Client: The target is the bacterial RS21-C6 protein: MAHLKDKPTLTDLQQYMDAVCKERGWNTNNPLETFLLFSEEIGELAKAIRNHRGLYQEAAKANQKSVSIRQNLEEEFADVLGYILDLANQLDINLEQAFRDKEAVNEKREWS
The starting nanobody, numbered sequentially, is: QWQLVESGGGLVQAGGSLRLSCTASGFPVTRYIMGWYRQTAGNEREWVAFIFLSGNINYADSVKGRFTISRDNAKNTVYLQMNSLKPEDTAVYYCATARKFPPGKNSWGQGTPVTVSS

Co-folded model of the target and the binder:
Amino acid sequence: MAHLKDKPTLTDLQQYMDAVCKERGWNTNNPLETFLLFSEEIGELAKAIRNHRGLYQEAAKANQKSVSIRQNLEEEFADVLGYILDLANQLDINLEQAFRDKEAVNEKREWS
Amino acid sequence: QWQLVESGGGLVQAGGSLRLSCTASGFPVTRYIMGWYRQTAGNEREWVAFIFLSGNINYADSVKGRFTISRDNAKNTVYLQMNSLKPEDTAVYYCATARKFPPGKNSWGQGTPVTVSS
Repeated sequence: MAHLKDKPTLTDLQQYMDAVCKERGWNTNNPLETFLLFSEEIGELAKAIRNHRGLYQEAAKANQKSVSIRQNLEEEFADVLGYILDLANQLDINLEQAFRDKEAVNEKREWS
Repeated sequence: QWQLVESGGGLVQAGGSLRLSCTASGFPVTRYIMGWYRQTAGNEREWVAFIFLSGNINYADSVKGRFTISRDNAKNTVYLQMNSLKPEDTAVYYCATARKFPPGKNSWGQGTPVTVSS
């Protein structure tokens, strides 16, 4: 059974997600299908953000819904992150290195 | 409203066969990852078989070669053909839209019990 380390690195998260996907029967190598599912989850995150901004009309129930809404927002962020980790695993991308390399490029952009 | 209704469970002798059905309403089964899970008393639900969006199929090791998942698009129905049943296949079988993240967001049917007697 996969175990997530305390204070995991980004590489640890990628390894954990690969193991969890295999344990749950999700060991597909199909990044196009995974991207379609990721896109749906981005929509769920968008709904969670909209609900967080307090767009509900029933003020008397807002405190109970606020706790549920906050929890759902946190869950959607975790789900979206899970899809990014999974996509990176399927495409053999080291997310930490890719981010570091891109930031190095960004820092060197200057007027010429 | 999305609904999933399982049927076809029952009591069967070891070595026998059953065919489970899961009829969906409110959505086409071809647009979602569909799957079967099972649960024994006191344990978590475990996956059994999935049909992915591409049509690819994955089986748990414990059922490979004995179980076959399929779907009938015209009837909006997913099937689990269970052959060479063993007493350890005794469980409540659930049909689900299988969500990878988070797993708790699956849409579940009510379950259909299967008992395999020795």

Consultant: Every structure and change in binding here is predicted, not measured.

Client: The first step is A98V in CDR3. The binder's Ala98 rests against the target's Trp26.

Consultant: It ranks higher and becomes the incumbent. Val98 only grazes Trp26, but the binder's Phe101 now meets that ring as Ile33 leaves it. The larger side chain may help by repositioning the loop.

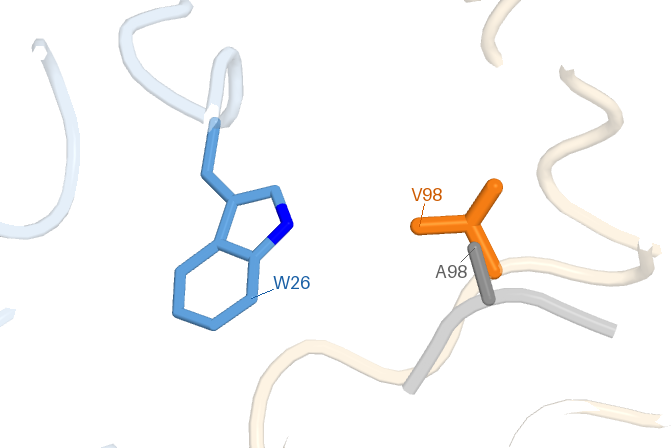
A98V beside target Trp26, with the old side chain gray, the new one orange and the target blue. Here and below, any dashes link polar atoms that lie close in one sampled model; some don't hold up in repeat predictions, and the text doesn't count them.

Client: What about S54L/N56S in CDR2? Ser54 hydrogen-bonds to target Asn30, and Asn56 has no stable partner.

Consultant: Predicted binding is improved, and both edits stay. Leu54 lies against target Leu32, Glu33 and Leu36, while Ser56 touches Thr28 and hydrogen-bonds to Glu33. Either the hydrophobic cover or the polar bonds could be responsible.

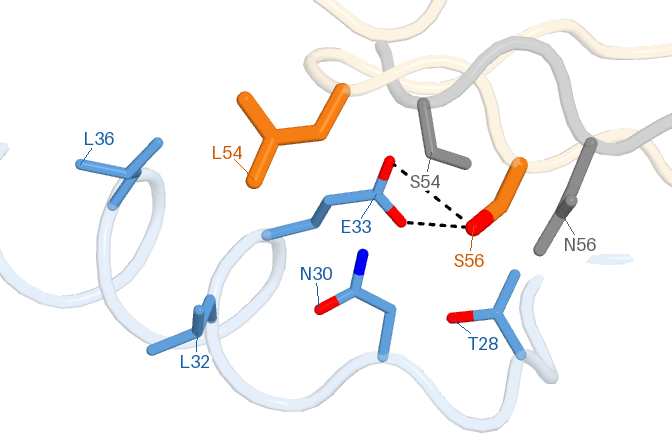
S54L/N56S with target Thr28, Asn30, Leu32, Glu33 and Leu36.

Client: And L53F/F101L/P103L? Leu53 touches target Leu36 and Leu37; Phe101 sits among Met17, Trp26, Asp79, Gly82 and Tyr83; Pro103 brushes Arg24 and Trp26.

Consultant: It ranks far lower and is dropped. Phe53 adds target Glu33, Leu101 moves toward Leu37, and Leu103 takes over Met17. The whole binder shifts, perhaps because leucine fills the aromatic ring's site poorly.

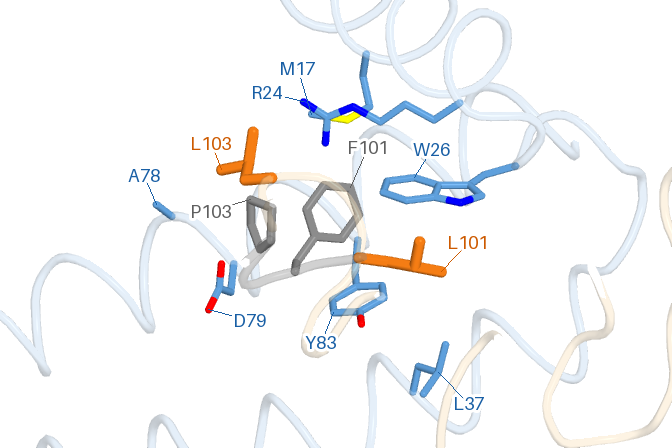
F101L/P103L near target Met17, Trp26, Leu37 and Tyr83.

Client: How does L54Y fare? Leu54 contacts target Leu32, Glu33 and Leu36.

Consultant: Predicted affinity decreases, so leucine stays. Tyr54 keeps Glu33 and Leu36 but misses Leu32, and the binder's Gly55 loses its backbone bond to Glu33. In this background, the ring may unsettle its neighbours.

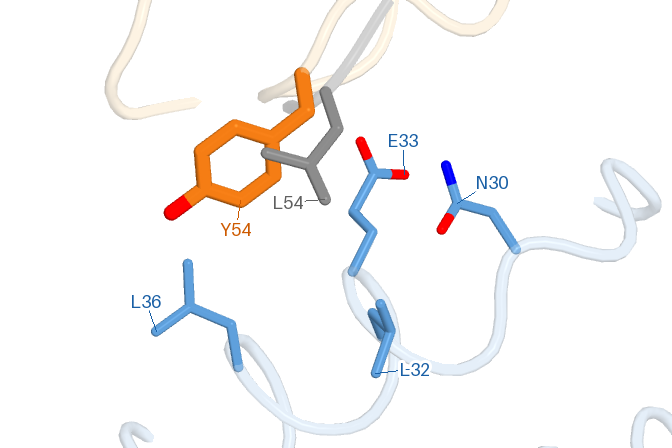
L54Y beside target Leu32, Glu33 and Leu36.

Client: Next is F52V/L53D/V98A. Phe52 lies on target Trp26, Thr28 and Glu33, Leu53 on Leu36 and Leu37, and Val98 skims Trp26.

Consultant: This ranks far below the incumbent, with no reliable placement of the binder, so there are no contacts to read. Removing an aromatic ring and putting a carboxylate beside target leucines are both plausible costs.

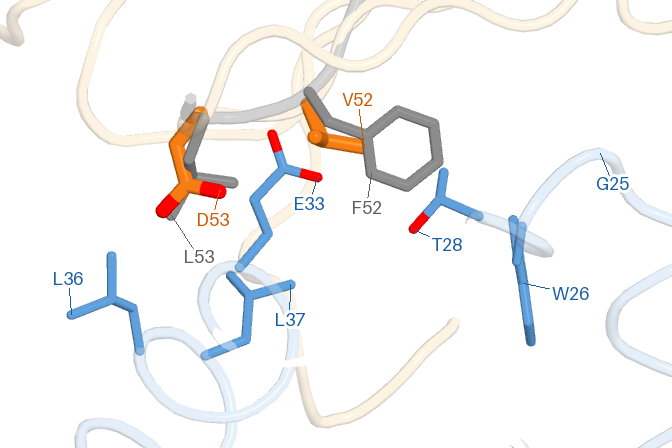
F52V/L53D laid onto the earlier pose, near target Trp26, Glu33, Leu36 and Leu37.

Client: What of R31S/P102S/K105R? Arg31 forms a salt bridge with target Glu40, Pro102 touches Asp79, and Lys105 currently holds nothing steadily.

Consultant: The set is predicted to strengthen binding and is carried forward. Ser31 has no lasting contact, Ser102 hydrogen-bonds to target Asp79, and Arg105 bonds to Asn72 and pairs with Glu75 and Glu76. The new polar contacts may outweigh the lost bridge, though no edit can be credited alone.

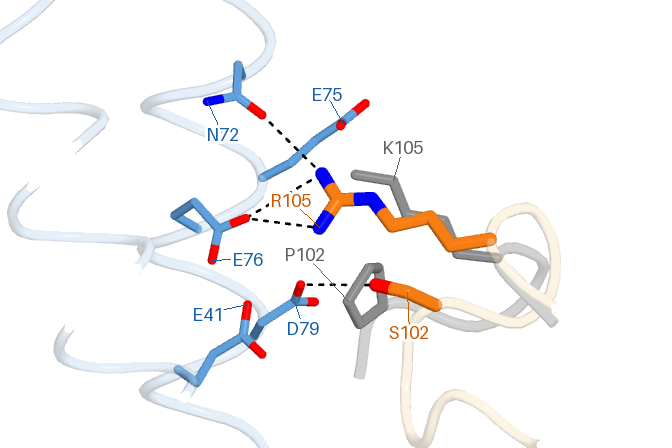
P102S/K105R with target Asn72, Glu75, Glu76 and Asp79.

Client: Then L53Y/F101Y? Leu53 touches target Leu37, and Phe101 is surrounded by Met17, Cys21, Trp26, Gly82, Tyr83 and Asp86.

Consultant: Predicted binding is greatly reduced, and the incumbent stands. No trustworthy arrangement emerges to explain it. A hydroxyl might be hard to bury at 101, or tyrosine might crowd position 53.

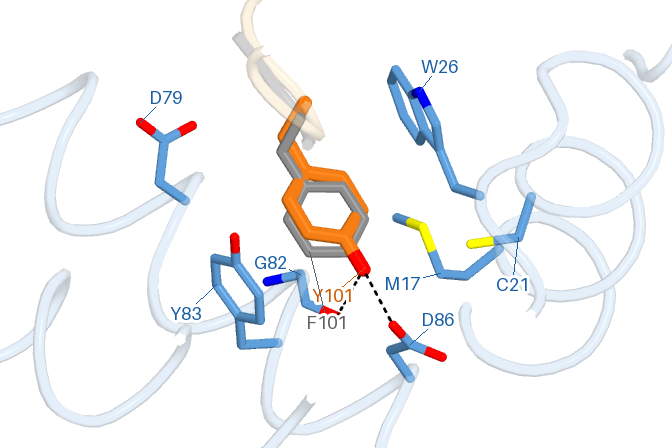
F101Y among target Met17, Cys21, Trp26, Tyr83 and Asp86.

Client: What does S56K do? Ser56 bonds to target Glu33 through both backbone and side chain.

Consultant: Predicted binding is essentially unchanged, and serine is retained. Lys56 leans on target Thr28 and gives up the Glu33 bonds, which suggests they are not essential at this position.

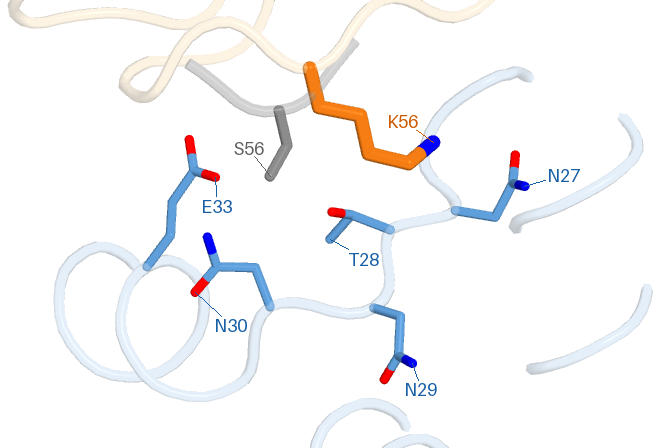
S56K near target Thr28, Asn30 and Glu33.

Client: Consider L54M/K100V/F101V. Leu54 holds target Glu33. Lys100 lies against Trp26 and Tyr83, bonds to the Trp26 backbone and pairs with Asp86. Phe101 occupies its pocket between Met17 and Tyr83.

Consultant: Predicted affinity decreases sharply, so none is kept. Met54 behaves like leucine, but Val100 loses the salt bridge, and Val101 no longer reaches target Met17, Cys21 or Trp26. The valines are probably too short.

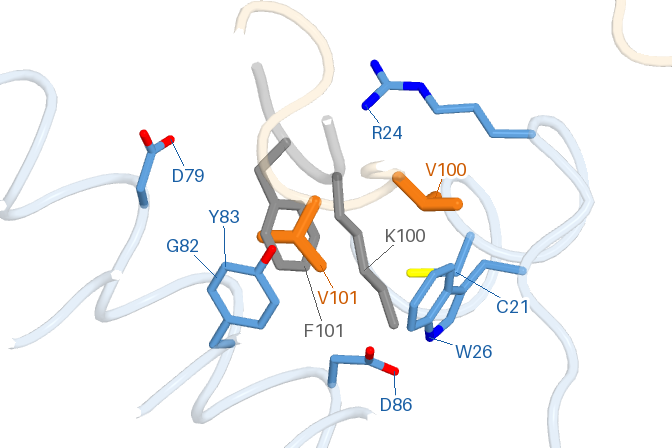
K100V/F101V with target Cys21, Arg24, Trp26, Tyr83 and Asp86.

Client: And L54Y/R105K? Leu54 contacts target Glu33, while Arg105 engages Asn72, Glu75 and Glu76.

Consultant: The pair ranks higher and is the new incumbent. Tyr54 makes the same contacts as leucine, whereas Lys105 forms salt bridges with target Glu41, Glu44, Glu76 and Asp79. Lysine's fit in this acidic cluster is a plausible reason, since L54Y alone ranks lower in an earlier background, but the edits are not separated here.

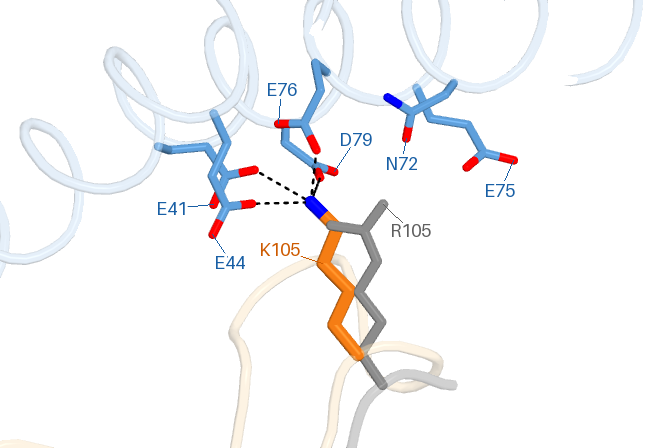
R105K among target Glu41, Glu44, Glu75, Glu76 and Asp79.

Client: How about F50P/F101W? Phe50 covers target Gly25 and Trp26, and Phe101 sits in its pocket beside Tyr83.

Consultant: It is predicted to weaken binding greatly and is set aside. Trp101 keeps the pocket contacts, adds target Val20 and bonds to Asp86, but Pro50 hardly reaches Gly25. Proline may distort its strand, or tryptophan may overfill the site despite the added contacts.

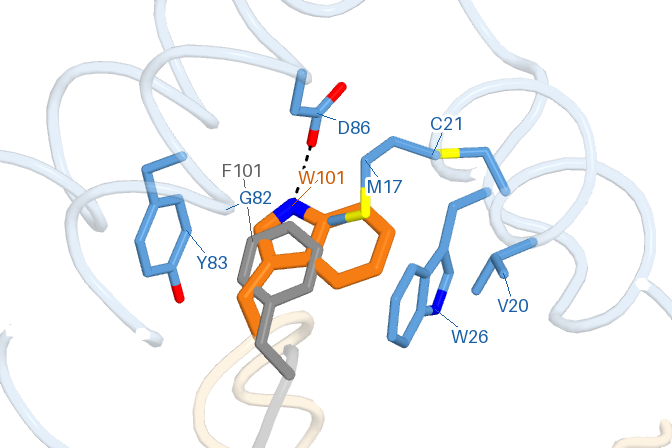
F101W with target Met17, Val20, Trp26, Tyr83 and Asp86.

Client: What happens with Y54K/S102F? Tyr54 rests on target Glu33 and bonds to it through the backbone; Ser102 bonds to Asp79.

Consultant: That ranks lower, leaving the incumbent in place. Lys54 only brushes target Asn30 and Glu33, and Phe102 lies against Ala78 and Asp79. Each position surrenders a hydrogen bond, which the new packing apparently does not repay.

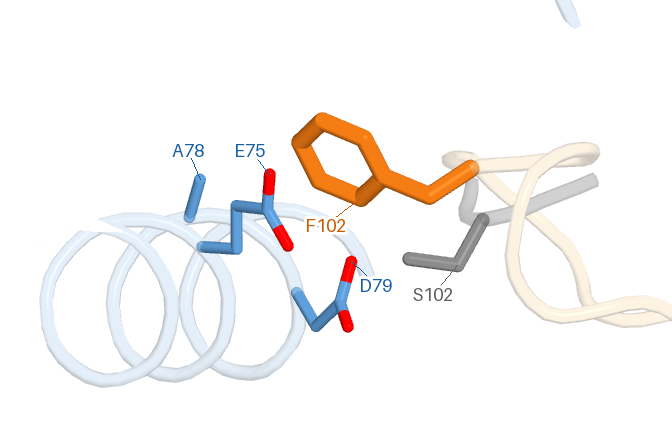
S102F beside target Glu75, Ala78 and Asp79.

Client: Now N58V/R99Y/K100T. Asn58 bonds to target Gly25 and Asn27, Arg99 pairs with Glu41 and Glu44, and Lys100 holds Trp26, Tyr83 and Asp86.

Consultant: Predicted binding is much reduced, and the edits are discarded. Val58 merely touches target Gly25, Tyr99 grazes Trp26, and Thr100 keeps only its packing on Trp26. The combined loss of hydrogen bonds and positive charges is the likely cost.

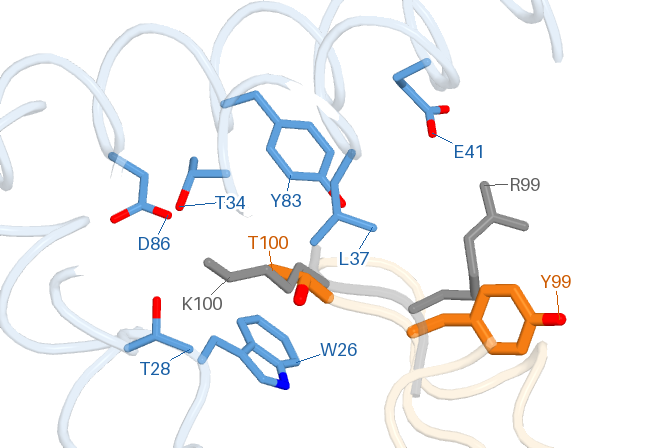
R99Y/K100T near target Trp26, Glu41, Tyr83 and Asp86.

Client: And F52G/K100W? Phe52 covers target Trp26, Thr28 and Glu33; Lys100 runs past Trp26 and Tyr83 to Asp86.

Consultant: The variant ranks far below the incumbent. Trp100 spreads over target Trp26, Thr28, Thr34, Leu37 and Tyr83, while Gly52 scarcely meets Glu33. Bulk at 100 seems unable to make up for a missing charge and a missing ring at 52.

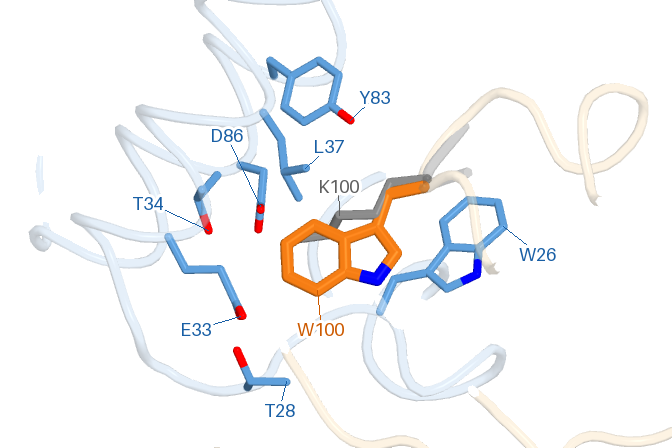
K100W with target Trp26, Thr34, Leu37, Tyr83 and Asp86.

Client: What about Y54K/K100S? Tyr54 lies on target Glu33, and Lys100 contacts Trp26, Tyr83 and Asp86.

Consultant: There is a large decrease in predicted affinity, so neither stays. Lys54 keeps just the backbone bond to Glu33, and Ser100 is left at the fringe of both target rings. Serine presumably lacks the reach and charge for this site, though Y54K may contribute.

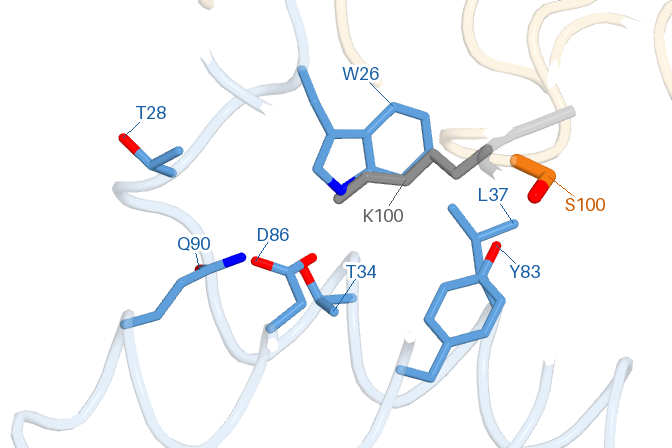
K100S near target Trp26, Tyr83 and Asp86.

Client: Take Y54L/V98A/K105R. Tyr54 contacts target Glu33, Val98 skims Trp26, and Lys105 pairs with Glu41, Glu44, Glu76 and Asp79.

Consultant: Predicted binding is reduced, and the incumbent holds. Leu54 gains target Leu32 and Leu36, and Ala98 remains marginal, but Arg105 makes only glancing contacts. The lost salt bridges may matter, as may undoing the earlier A98V edit.

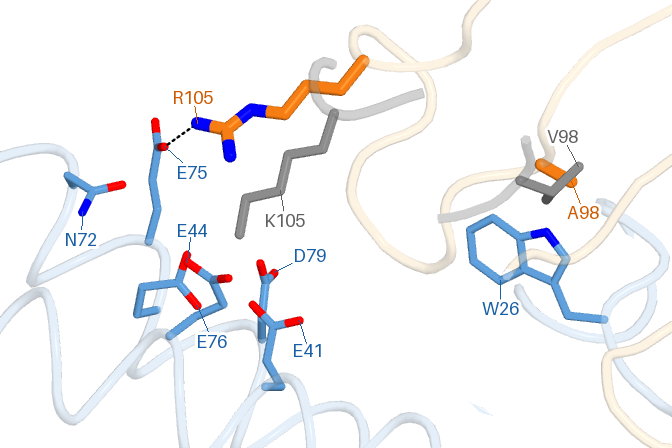
V98A/K105R with target Trp26, Glu41, Glu44, Glu76 and Asp79.

Client: What does K100V do alone? Lys100 has its bond to the target's Trp26 backbone, its packing on Trp26 and Tyr83, and its Asp86 bridge.

Consultant: It ranks lower and is not kept. Val100 still touches both rings but makes neither polar interaction. This step isolates the position, and suggests that hydrophobic contact is only part of lysine's job.

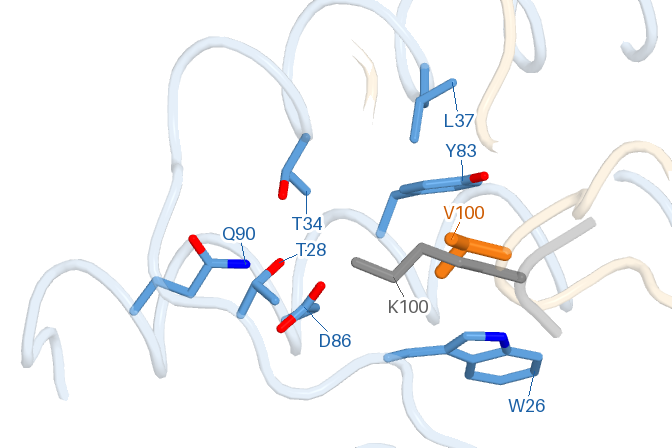
K100V beside target Trp26, Tyr83 and Asp86.

Client: And K100P/K105R? Lys100 engages target Trp26, Tyr83 and Asp86, and Lys105 sits in the acidic cluster.

Consultant: The pair is predicted to weaken binding, so both lysines remain. Pro100 touches the rings and makes a backbone bond to target Tyr83, but loses Asp86. Arg105 pairs with Glu41, Glu44 and Glu76 but not Asp79. Poorer charge pairing at either site could explain it.

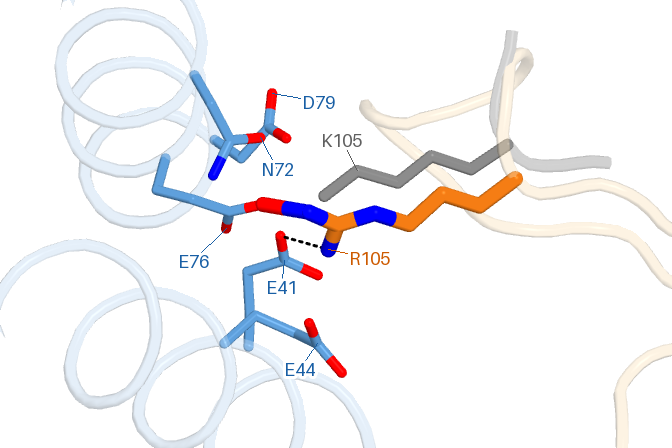
K105R among target Glu41, Glu44, Glu76 and Asp79.

Client: How does I33Y/F52W/F101L fare? Ile33, in CDR1, touches target Leu37; Phe52 covers Trp26, Thr28 and Glu33; Phe101 fills its pocket.

Consultant: It ranks far lower and is dropped. Tyr33 bonds to the target's Glu33 backbone, Trp52 loses Glu33, and Leu101 misses Cys21 and Asp86. Larger rings may crowd one patch while leucine underfills the other.

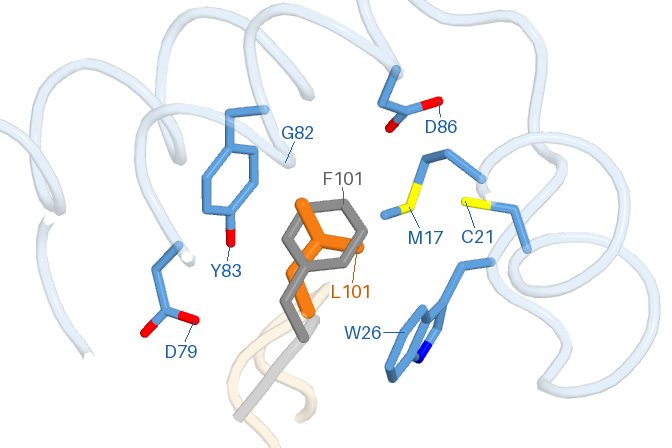
F101L with target Met17, Cys21, Trp26, Tyr83 and Asp86.

Client: Which design is best overall?

Consultant: The incumbent from the L54Y/R105K step ranks far higher than the start, with a confidently predicted interface. Its net edits are R31S/S54Y/N56S/A98V/P102S, and its sequence is: QWQLVESGGGLVQAGGSLRLSCTASGFPVTSYIMGWYRQTAGNEREWVAFIFLYGSINYADSVKGRFTISRDNAKNTVYLQMNSLKPEDTAVYYCATVRKFSPGKNSWGQGTPVTVSS

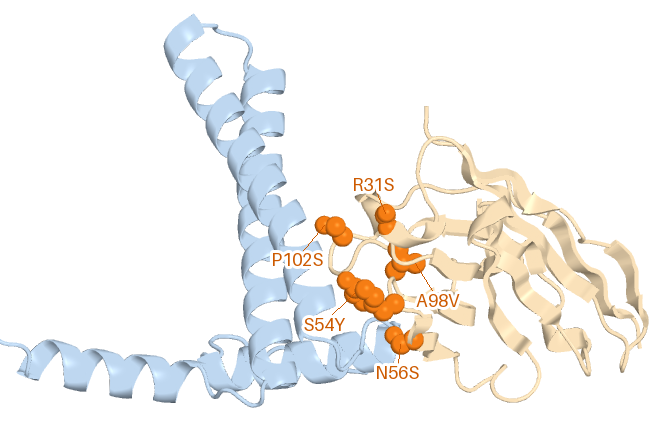
The final complex, target pale blue and binder pale orange, with side chains that differ from the start as orange spheres.

Client: So what does this target want from a binder?

Consultant: The predictions favor an aromatic wrap around the target's Trp26, together with positive charges facing its acidic helices. The binder's Phe50, Phe52 and Phe101 supply the rings, with Phe101 tucked among target Met17, Cys21 and Tyr83. Every variant replacing one of them ranks far lower, although each carries other edits too.

For charge, they favor lysine at binder position 100, long enough to lie along target Trp26 and Tyr83 and pair with Asp86. The binder's Arg99 and Lys105 meet target Glu41 and Glu44, and Lys105 also reaches Glu76 and Asp79. Valine is preferred to alanine at 98.

Around that core, the binder's Trp47 and Asn58 hydrogen-bond to the target backbone between Glu23 and Asn27, the CDR2 backbone holds Glu33, Ile33 and Leu53 cover Leu37, and Ser102 bonds to Asp79. Binder position 56 tolerates serine or lysine, and the choice of leucine or tyrosine at 54 appears to depend on the background. The predictions argue against resizing the central rings, removing the positive charges in CDR3, or trading hydrogen bonds and salt bridges for bulk.